Interviewer: This site on a Francisella acetyltransferase sets acidic side chains and an arginine beside a patch of tyrosine, valine and leucine. How does a 65-residue minibinder meet both the charges and the nonpolar surface?

The target is: MKIREATAKDFDDVVYIWSEHLLNNCQFFTTNEINNQGKLVVEKYLNNPAFKSFVLTVEDQVIGFSCIKDNEILFSTVEQRFLGKGFRSFMLKYLLENYAVDTTYVYSANIQTLAFYTSIGFIIEDKIDDIIFSSQYHINKLKLSATPQEIIEKIAAKNKDFF

The starting binder is: QPFSEKELEDIRKALKPQKTVDDAVKLAKKLFKKTGNTELLVPAREALKKLKKKEEEEEEEEEED

Predicted structure:
């Protein structure tokens, strides 16, 4: 299991993973709305040097991604089949250790993802308009409620049960 | 371009013989990369739910031996 910076060859995999996530965990989106976000994933974020993107690979297969700027994780997930198995938290730990992230964004009705972040020490700071993809849906701005090291240690303890 | 109901049914038929979650995901990814169209993920989600149920049921039967 490896994390590396994304390149153009990864973009279709990232669009797949994000589209699958929205379809399964954000069922308030129509398929047309998800297709529109897939275009923005590439045009606004992956092709834009203002943002830095990473992929999580298993045997050279891209199974997850994160897109960040400064201290913020703009959007991030793993394939549906890898949720609840420590892969998403492994990727988050990497970001906490290497990029000092402390903020992320989760659609207000995305209960699965909200539960993930709150279980490890993020709290809802604000509920705002979707500044990430400009959708009609509200998004929660989440912040750390503990030190990065406390959250890293909590993730490391949980990952012992998976790996 | 939206898929017709016939095209969606053809995708369901292509997914049906896949025996594992991993194989069904590989096919869904391949088809999605060719089209960029989220509509094909609807039948893929259906197939993955059925396969996950079967894998869970088979695991329970093996534990009872």
């Amino acid at each position: 299991m490896k994390i590396r910076e994304a390149t153009a060859k990864d973009f279709d995999d990232v669009v797949y993973i994000w589209s699958e996530h929205l379809l399964n965990n954000c069922q308030f989106f129509t398929t047309n709305e998800i297709n529109n976000q897939g275009k923005l994933v590439v045009e606004k974020y992956l092709n834009n040097p203002a943002f830095k993107s990473f992929v999580l690979t298993v045997e050279d297969q891209v199974i997850g991604f994160s897109c960040i700027k400064d201290n913020e994780i703009l959007f991030s997930t793993v394939e549906q089949r890898f949720l609840g198995k420590g892969f998403r938290s492994f990727m988050l730990k990497y970001l906490l250790e290497n990029y000092a992230v402390d903020t992320t964004y989760v659609y207000s009705a995305n209960i699965q993802t909200l539960a993930f972040y709150t279980s490890i020490g993020f709290i809802i700071e604000d509920k705002i308009d979707d500044i990430i993809f400009s959708s009609q849906y509200h998004i929660n701005k989440l912040k750390l409620s503990a030190t990065p090291q406390e959250i890293i240690e909590k993730i490391a303890a949980k990952n012992k049960d998976f790996f | 371009q939206p898929f017709s109901e016939k095209e969606l049914e053809d995708i369901r038929k292509a997914l049906k013989p896949q025996k594992t979650v991993d194989d069904a995901v590989k096919l869904a990814k391949k088809l999605f990369k060719k089209t960029g169209n989220t509509e094909l993920l609807v039948p893929a989600r259906e197939a993955l739910k059925k396969l996950k149920k079967k894998e869970e049921e088979e695991e329970e039967e093996e534990e009872e031996d």

Designer: Every structure and binding verdict here comes from computation rather than experiment. On binder helix 2, Asp22, Lys29 and Lys33 form salt bridges with the target's Arg81, Glu79 and Asp13, respectively, while Phe32 rests against target Val15, Tyr16 and Ser19. Helix 3 adds Thr38, Glu39, Leu41, Val42 and Arg45. We compare each mutant with the best design so far, the template.

Interviewer: Does V25Y/L41M make it a weaker binder?

Designer: Yes, far weaker in the prediction. On helix 2, Tyr25 keeps valine's contact with target Arg81 and adds Glu20 and Gln80. Met41 keeps leucine's partners and reaches target Leu23. But the binder's Val21 loses target Arg81, and its Val42 loses Leu23. The longer side chains may displace their neighbours, though neither replacement is isolated.

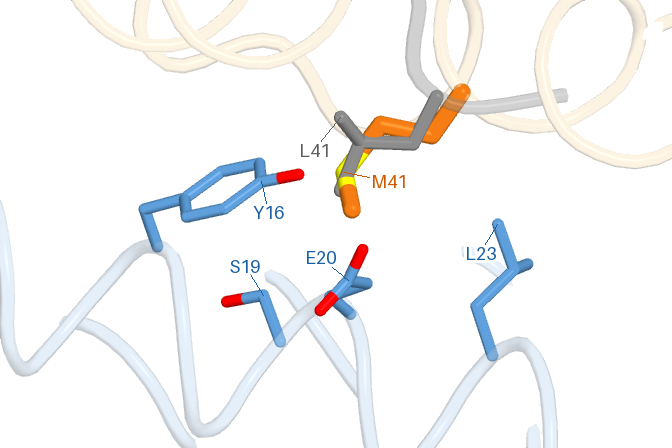
L41M beside target Tyr16, Ser19, Glu20 and Leu23, with the old side chain gray, the new one orange and target residues blue. In every panel, a dashed line is a polar contact in that particular model; the text follows the consensus of the predictions, so the two can differ.

Interviewer: Following K33Y/L48R, how does the binder compare with the template?

Designer: It is predicted to bind far worse, and cannot be placed reliably. Tyrosine lacks the charge that pairs Lys33 with target Asp13, while arginine replaces a helix 3 leucine that only grazes target Glu20. Either could contribute.

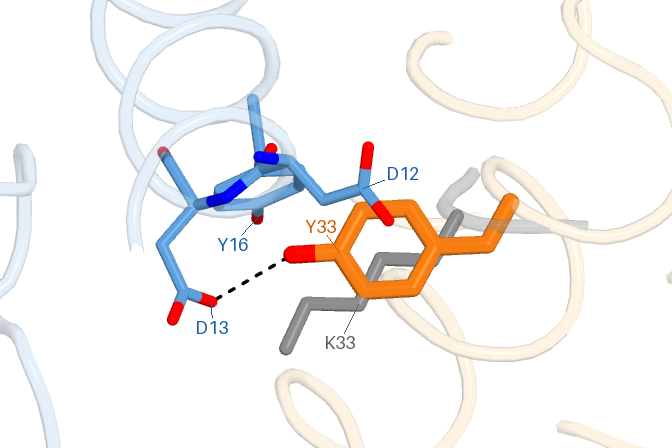
K33Y near target Asp12, Asp13 and Tyr16.

Interviewer: Is K29E an upgrade?

Designer: No, a large predicted downgrade, with no dependable bound structure. Lys29 lies against target Tyr16, pairs with Glu79 and hydrogen-bonds to the Val62 backbone. Glutamate cannot donate that bond and probably repels Glu79.

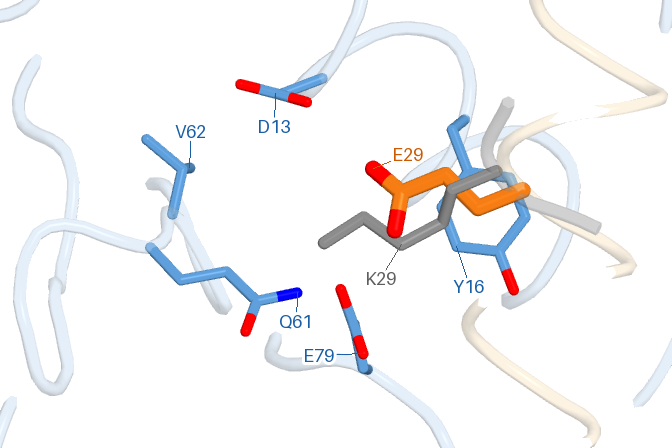
K29E among target Asp13, Tyr16, Val62 and Glu79.

Interviewer: Tell me plainly whether G36P helps or harms binding.

Designer: It helps in the model, and this mutant becomes the template. Both glycine and proline merely brush target Asn35, so contacts don't explain the gain. Proline restricts the backbone and may steady the loop between the two binding helices.

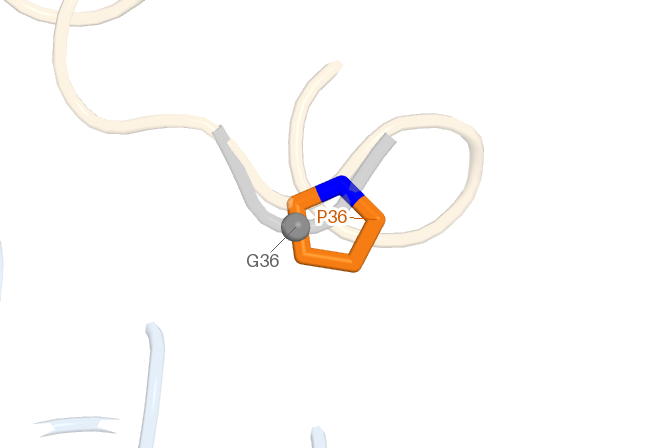
G36P, with no target residue close enough to draw.

Interviewer: Is binding diminished in the P43V mutant?

Designer: No, predicted binding is about the same, and the template keeps Pro43. Neither residue at this helix 3 position makes lasting contact with the target.

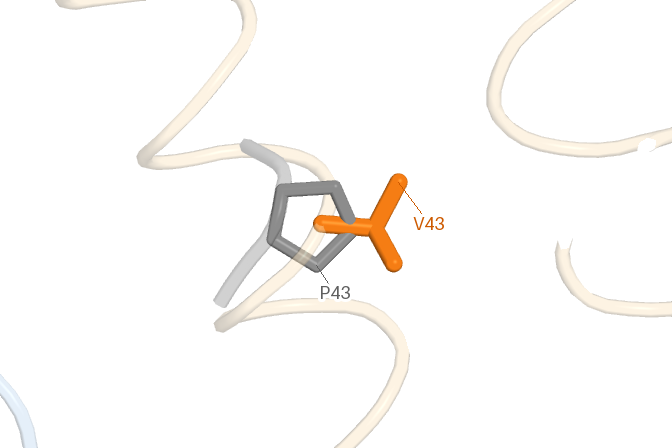
P43V, with no target residue within drawing range.

Interviewer: Does K33Y/V42Y make a better binder?

Designer: No, a far worse one, as modelled. Tyr33 still touches target Asp12 and Asp13, but a hydrogen bond replaces the salt bridge. Tyr42 retains target Leu23 and hydrogen-bonds to Thr31, while the binder's Phe32, Glu39 and Leu41 lose some packing. The new bonds apparently fail to repay those losses, though I cannot separate the two replacements.

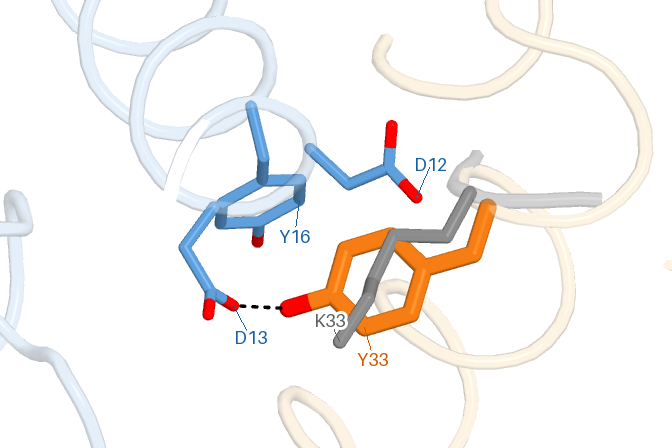
K33Y alongside target Asp12, Asp13 and Tyr16.

Interviewer: Does R45L weaken the binder?

Designer: Yes, it is predicted to be weaker. Arg45 touches target Asn24 and hydrogen-bonds to the Leu23 backbone. Leucine lies against both, but the binder's Phe32 and Leu41 lose target Ser19 and Glu20, respectively. A polar side chain may be a better neighbour for the Asn24 amide.

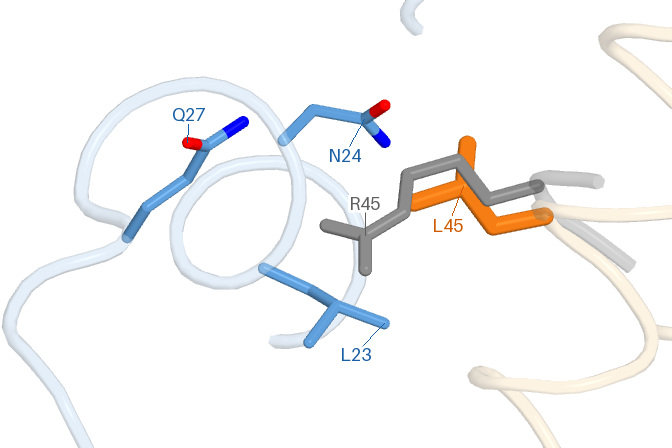
R45L beside target Leu23, Asn24 and Gln27.

Interviewer: How does K29L/N37H compare with the template?

Designer: Its computed binding is far worse, and its placement uncertain. Leucine can supply neither Lys29's salt bridge to target Glu79 nor its bond to the Val62 backbone. Histidine also alters the binder's loop at Asn37, which skims target Asn35, so the cause may be shared.

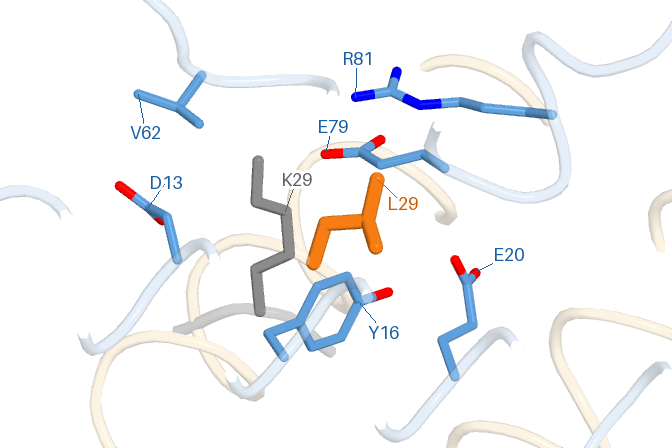
K29L laid onto the earlier design's pose, near target Tyr16, Val62, Glu79 and Arg81.

Interviewer: Is V25A/R45K an upgrade?

Designer: Yes, a predicted upgrade, and both replacements join G36P in the template. Ala25 still touches target Arg81. Lys45 keeps target Asn24 but gives up the bond to Leu23, so that bond appears dispensable. Meanwhile, the binder's Lys29 gains a salt bridge with target Asp13 and no longer sits close to the like charge of Arg81. That better charge environment could explain the gain, but neither replacement can take the credit alone.

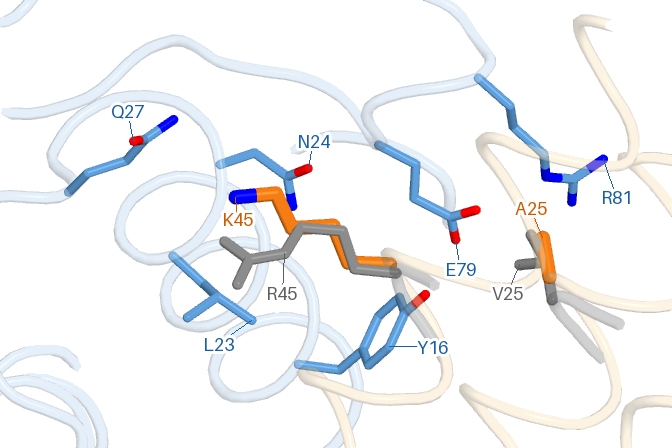
V25A/R45K with target Tyr16, Leu23, Asn24, Glu79 and Arg81.

Interviewer: Does V42E help or harm?

Designer: It greatly harms predicted binding. Val42 makes a nonpolar contact with target Leu23, whereas glutamate finds no steady partner. The binder shifts, and its Leu41 loses target Glu20. A carboxylate is probably a poor match for that leucine surface.

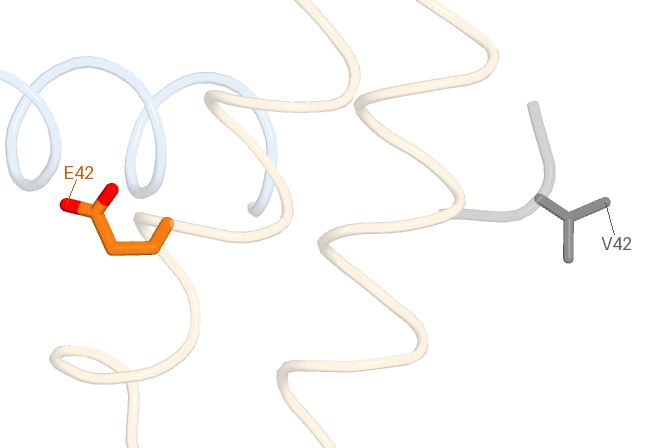
V42E with the old binder laid onto the new pose and no target residue close enough to draw.

Interviewer: Is binding diminished with N37D?

Designer: Yes, sharply in the prediction, which gives no trustworthy arrangement. Asn37 hardly touches target Asn35, so direct contacts don't explain it. Aspartate is similar in size but trades an amide for a negative charge, which might unsettle the loop.

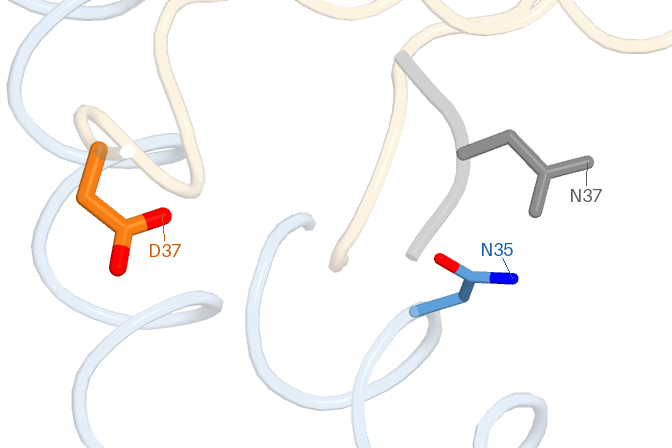
N37D laid onto the earlier design's pose, beside target Asn35.

Interviewer: Does K29V/F32E improve the binder?

Designer: No, it is expected to bind far worse, and no convincing complex emerges. Valine cannot form Lys29's salt bridges to target Asp13 and Glu79. Glutamate puts a charge where Phe32's ring covers target Val15, Tyr16 and Ser19. Either loss could be costly.

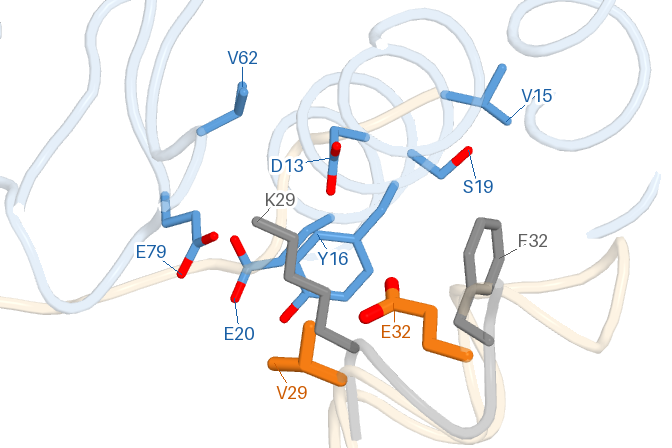
K29V/F32E laid onto the earlier design's pose, with target Asp13, Val15, Tyr16, Ser19 and Glu79.

Interviewer: Does F32V alone make it weaker?

Designer: Yes, far weaker by prediction, with the binder's position unresolved. Valine is nonpolar too, but probably too short to cover target Val15, Tyr16 and Ser19 as the ring does. Size and shape seem to matter here.

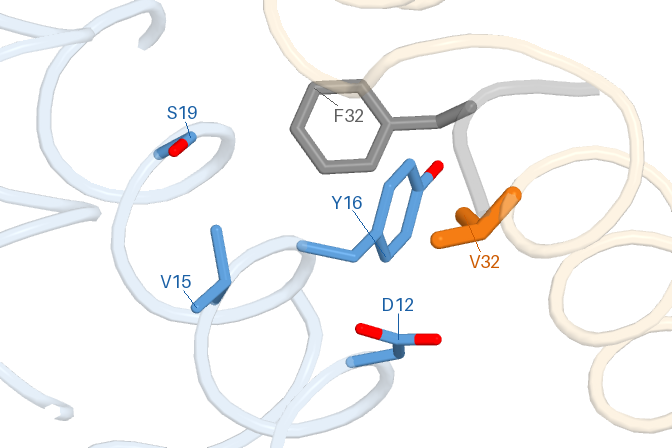
F32V facing target Asp12, Val15, Tyr16 and Ser19.

Interviewer: Following E39K/L48P, how does binding compare?

Designer: It is far worse in the model, with no reliable docking. Lysine reverses the charge of Glu39, which rests on target Thr31. Leu48 scarcely meets target Glu20, but proline lacks a backbone hydrogen-bond donor and could disrupt helix 3. The two effects can't be separated.

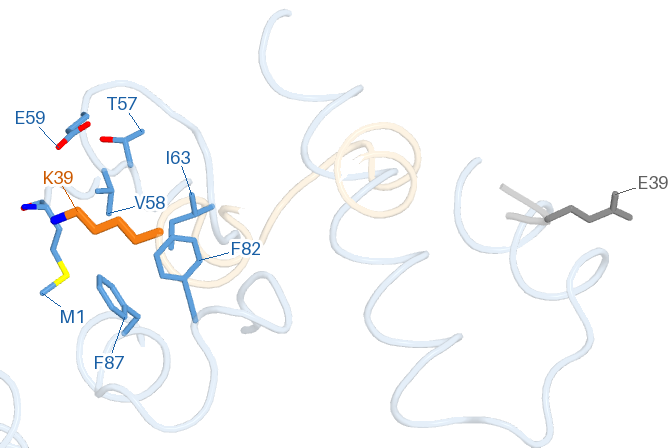
E39K laid onto the earlier design's pose, with target residues including Thr57, Val58, Glu59 and Phe82.

Interviewer: Is K26D an upgrade?

Designer: More of a predicted sidegrade, so Lys26 stays. This helix 2 lysine only brushes target Arg81, while aspartate forms a salt bridge with it. The cost of pulling water away from the charges may offset their attraction.

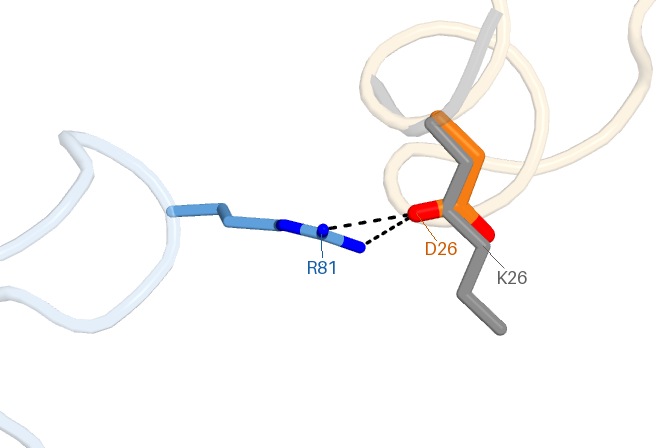
K26D next to target Arg81.

Interviewer: Tell me whether A25W/K29M helps or harms.

Designer: It harms predicted binding severely, leaving the bound arrangement in doubt. Tryptophan may crowd the space where Ala25 meets target Arg81. Methionine has much of lysine's reach but no charge for target Asp13 and Glu79. Both are plausible causes.

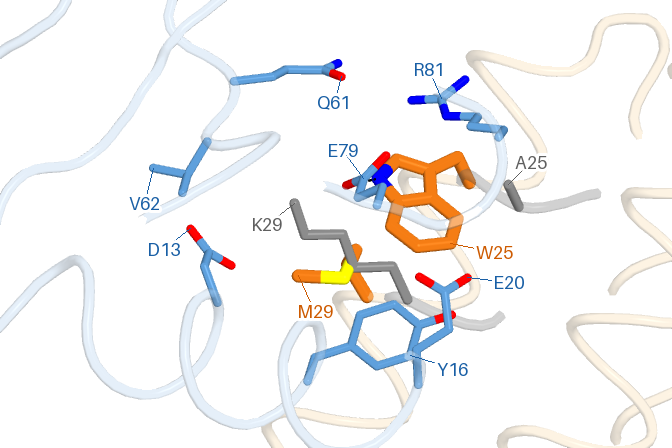
A25W/K29M among target Asp13, Tyr16, Val62, Glu79 and Arg81.

Interviewer: Is binding diminished in the K45S mutant?

Designer: No, it is essentially undiminished as computed, and the template keeps Lys45. Serine exchanges lysine's packing against target Asn24 for a hydrogen bond to it. Alongside the leucine result, this suggests polarity matters more here than length or charge.

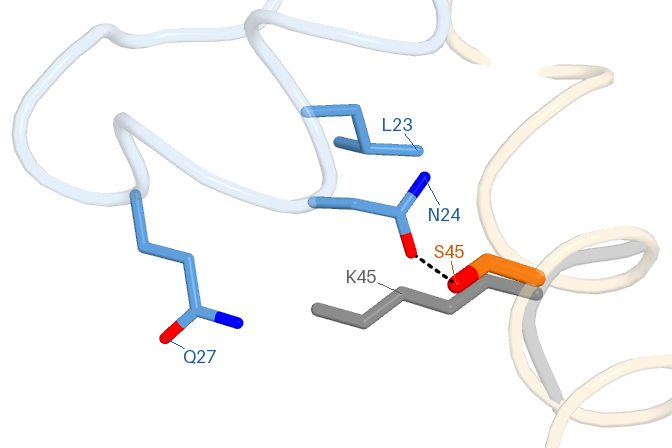
K45S near target Leu23, Asn24 and Gln27.

Interviewer: Does V21T/E39K make a better binder?

Designer: No, the prediction is far worse. On helix 2, Thr21 loses valine's faint contact with target Arg81. Lys39 loses glutamate's contact with target Thr31, and the binder shifts. Both mutants containing E39K fare badly, which casts suspicion on that charge reversal without isolating it.

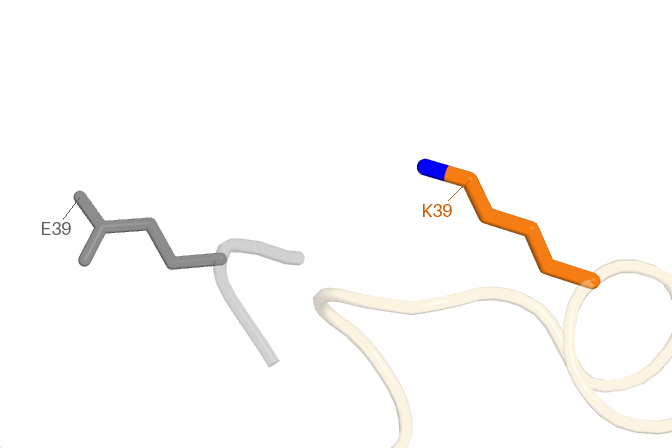
E39K with the old binder laid onto the new pose and no target residue within drawing range.

Interviewer: Does K29R weaken binding?

Designer: No, modelled binding is about unchanged, and Lys29 stays. Arginine preserves the salt bridges to target Asp13 and Glu79, the packing against Tyr16 and the bond to the Val62 backbone. Either long, positive hydrogen-bond donor seems to serve.

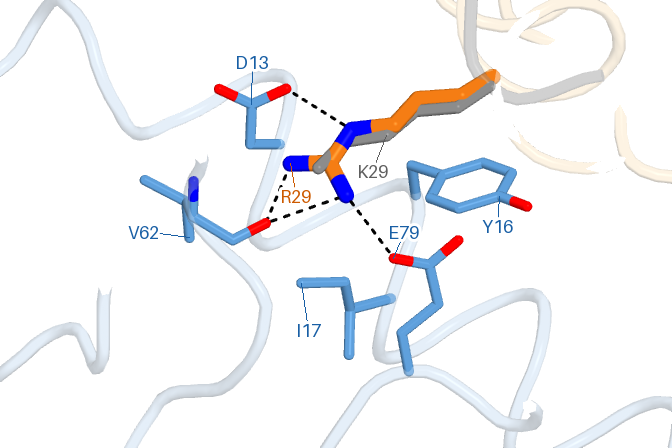
K29R among target Asp13, Tyr16, Val62 and Glu79.

Interviewer: Which design is best overall?

Designer: The one carrying V25A/G36P/R45K. It is predicted to bind far better than the starting design, with a confidently modelled interface.

Its sequence is: QPFSEKELEDIRKALKPQKTVDDAAKLAKKLFKKTPNTELLVPAKEALKKLKKKEEEEEEEEEED

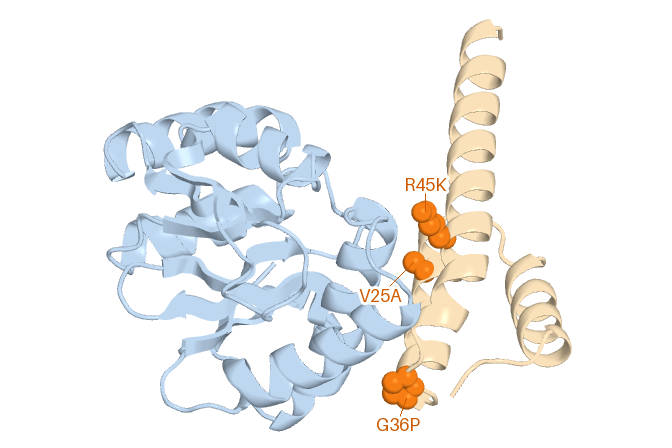
The final complex, with the target pale blue, the binder pale orange and the V25A/G36P/R45K side chains as orange spheres.

Interviewer: What does this target want from a binder?

Designer: The predictions favor lysine or arginine at binder position 29, between target Asp13 and Glu79, and a broad nonpolar ring at 32, over target Val15, Tyr16 and Ser19. They also favor nonpolar Val42 against target Leu23 and a polar residue at 45 beside target Asn24. In the binder's loop they prefer Pro36 and Asn37, despite little direct contact, and a small side chain suffices at 25.

The modelled interface also uses the binder's Asp22 and Lys33 for salt bridges, Thr38 for hydrogen bonds to target Asn35, and Glu39 and Leu41 for packing, though no mutant tests any of these alone.

The predictions argue against acidic residues at binder positions 29, 37 and 42, shrinking Phe32 to valine, and leucine at 45. Paired replacements give less certain warnings against bulky rings at 25, neutral residues at 29, tyrosine at 33 and lysine at 39. Overall, they favor preserving the matched charges and nonpolar fit over simply adding contacts.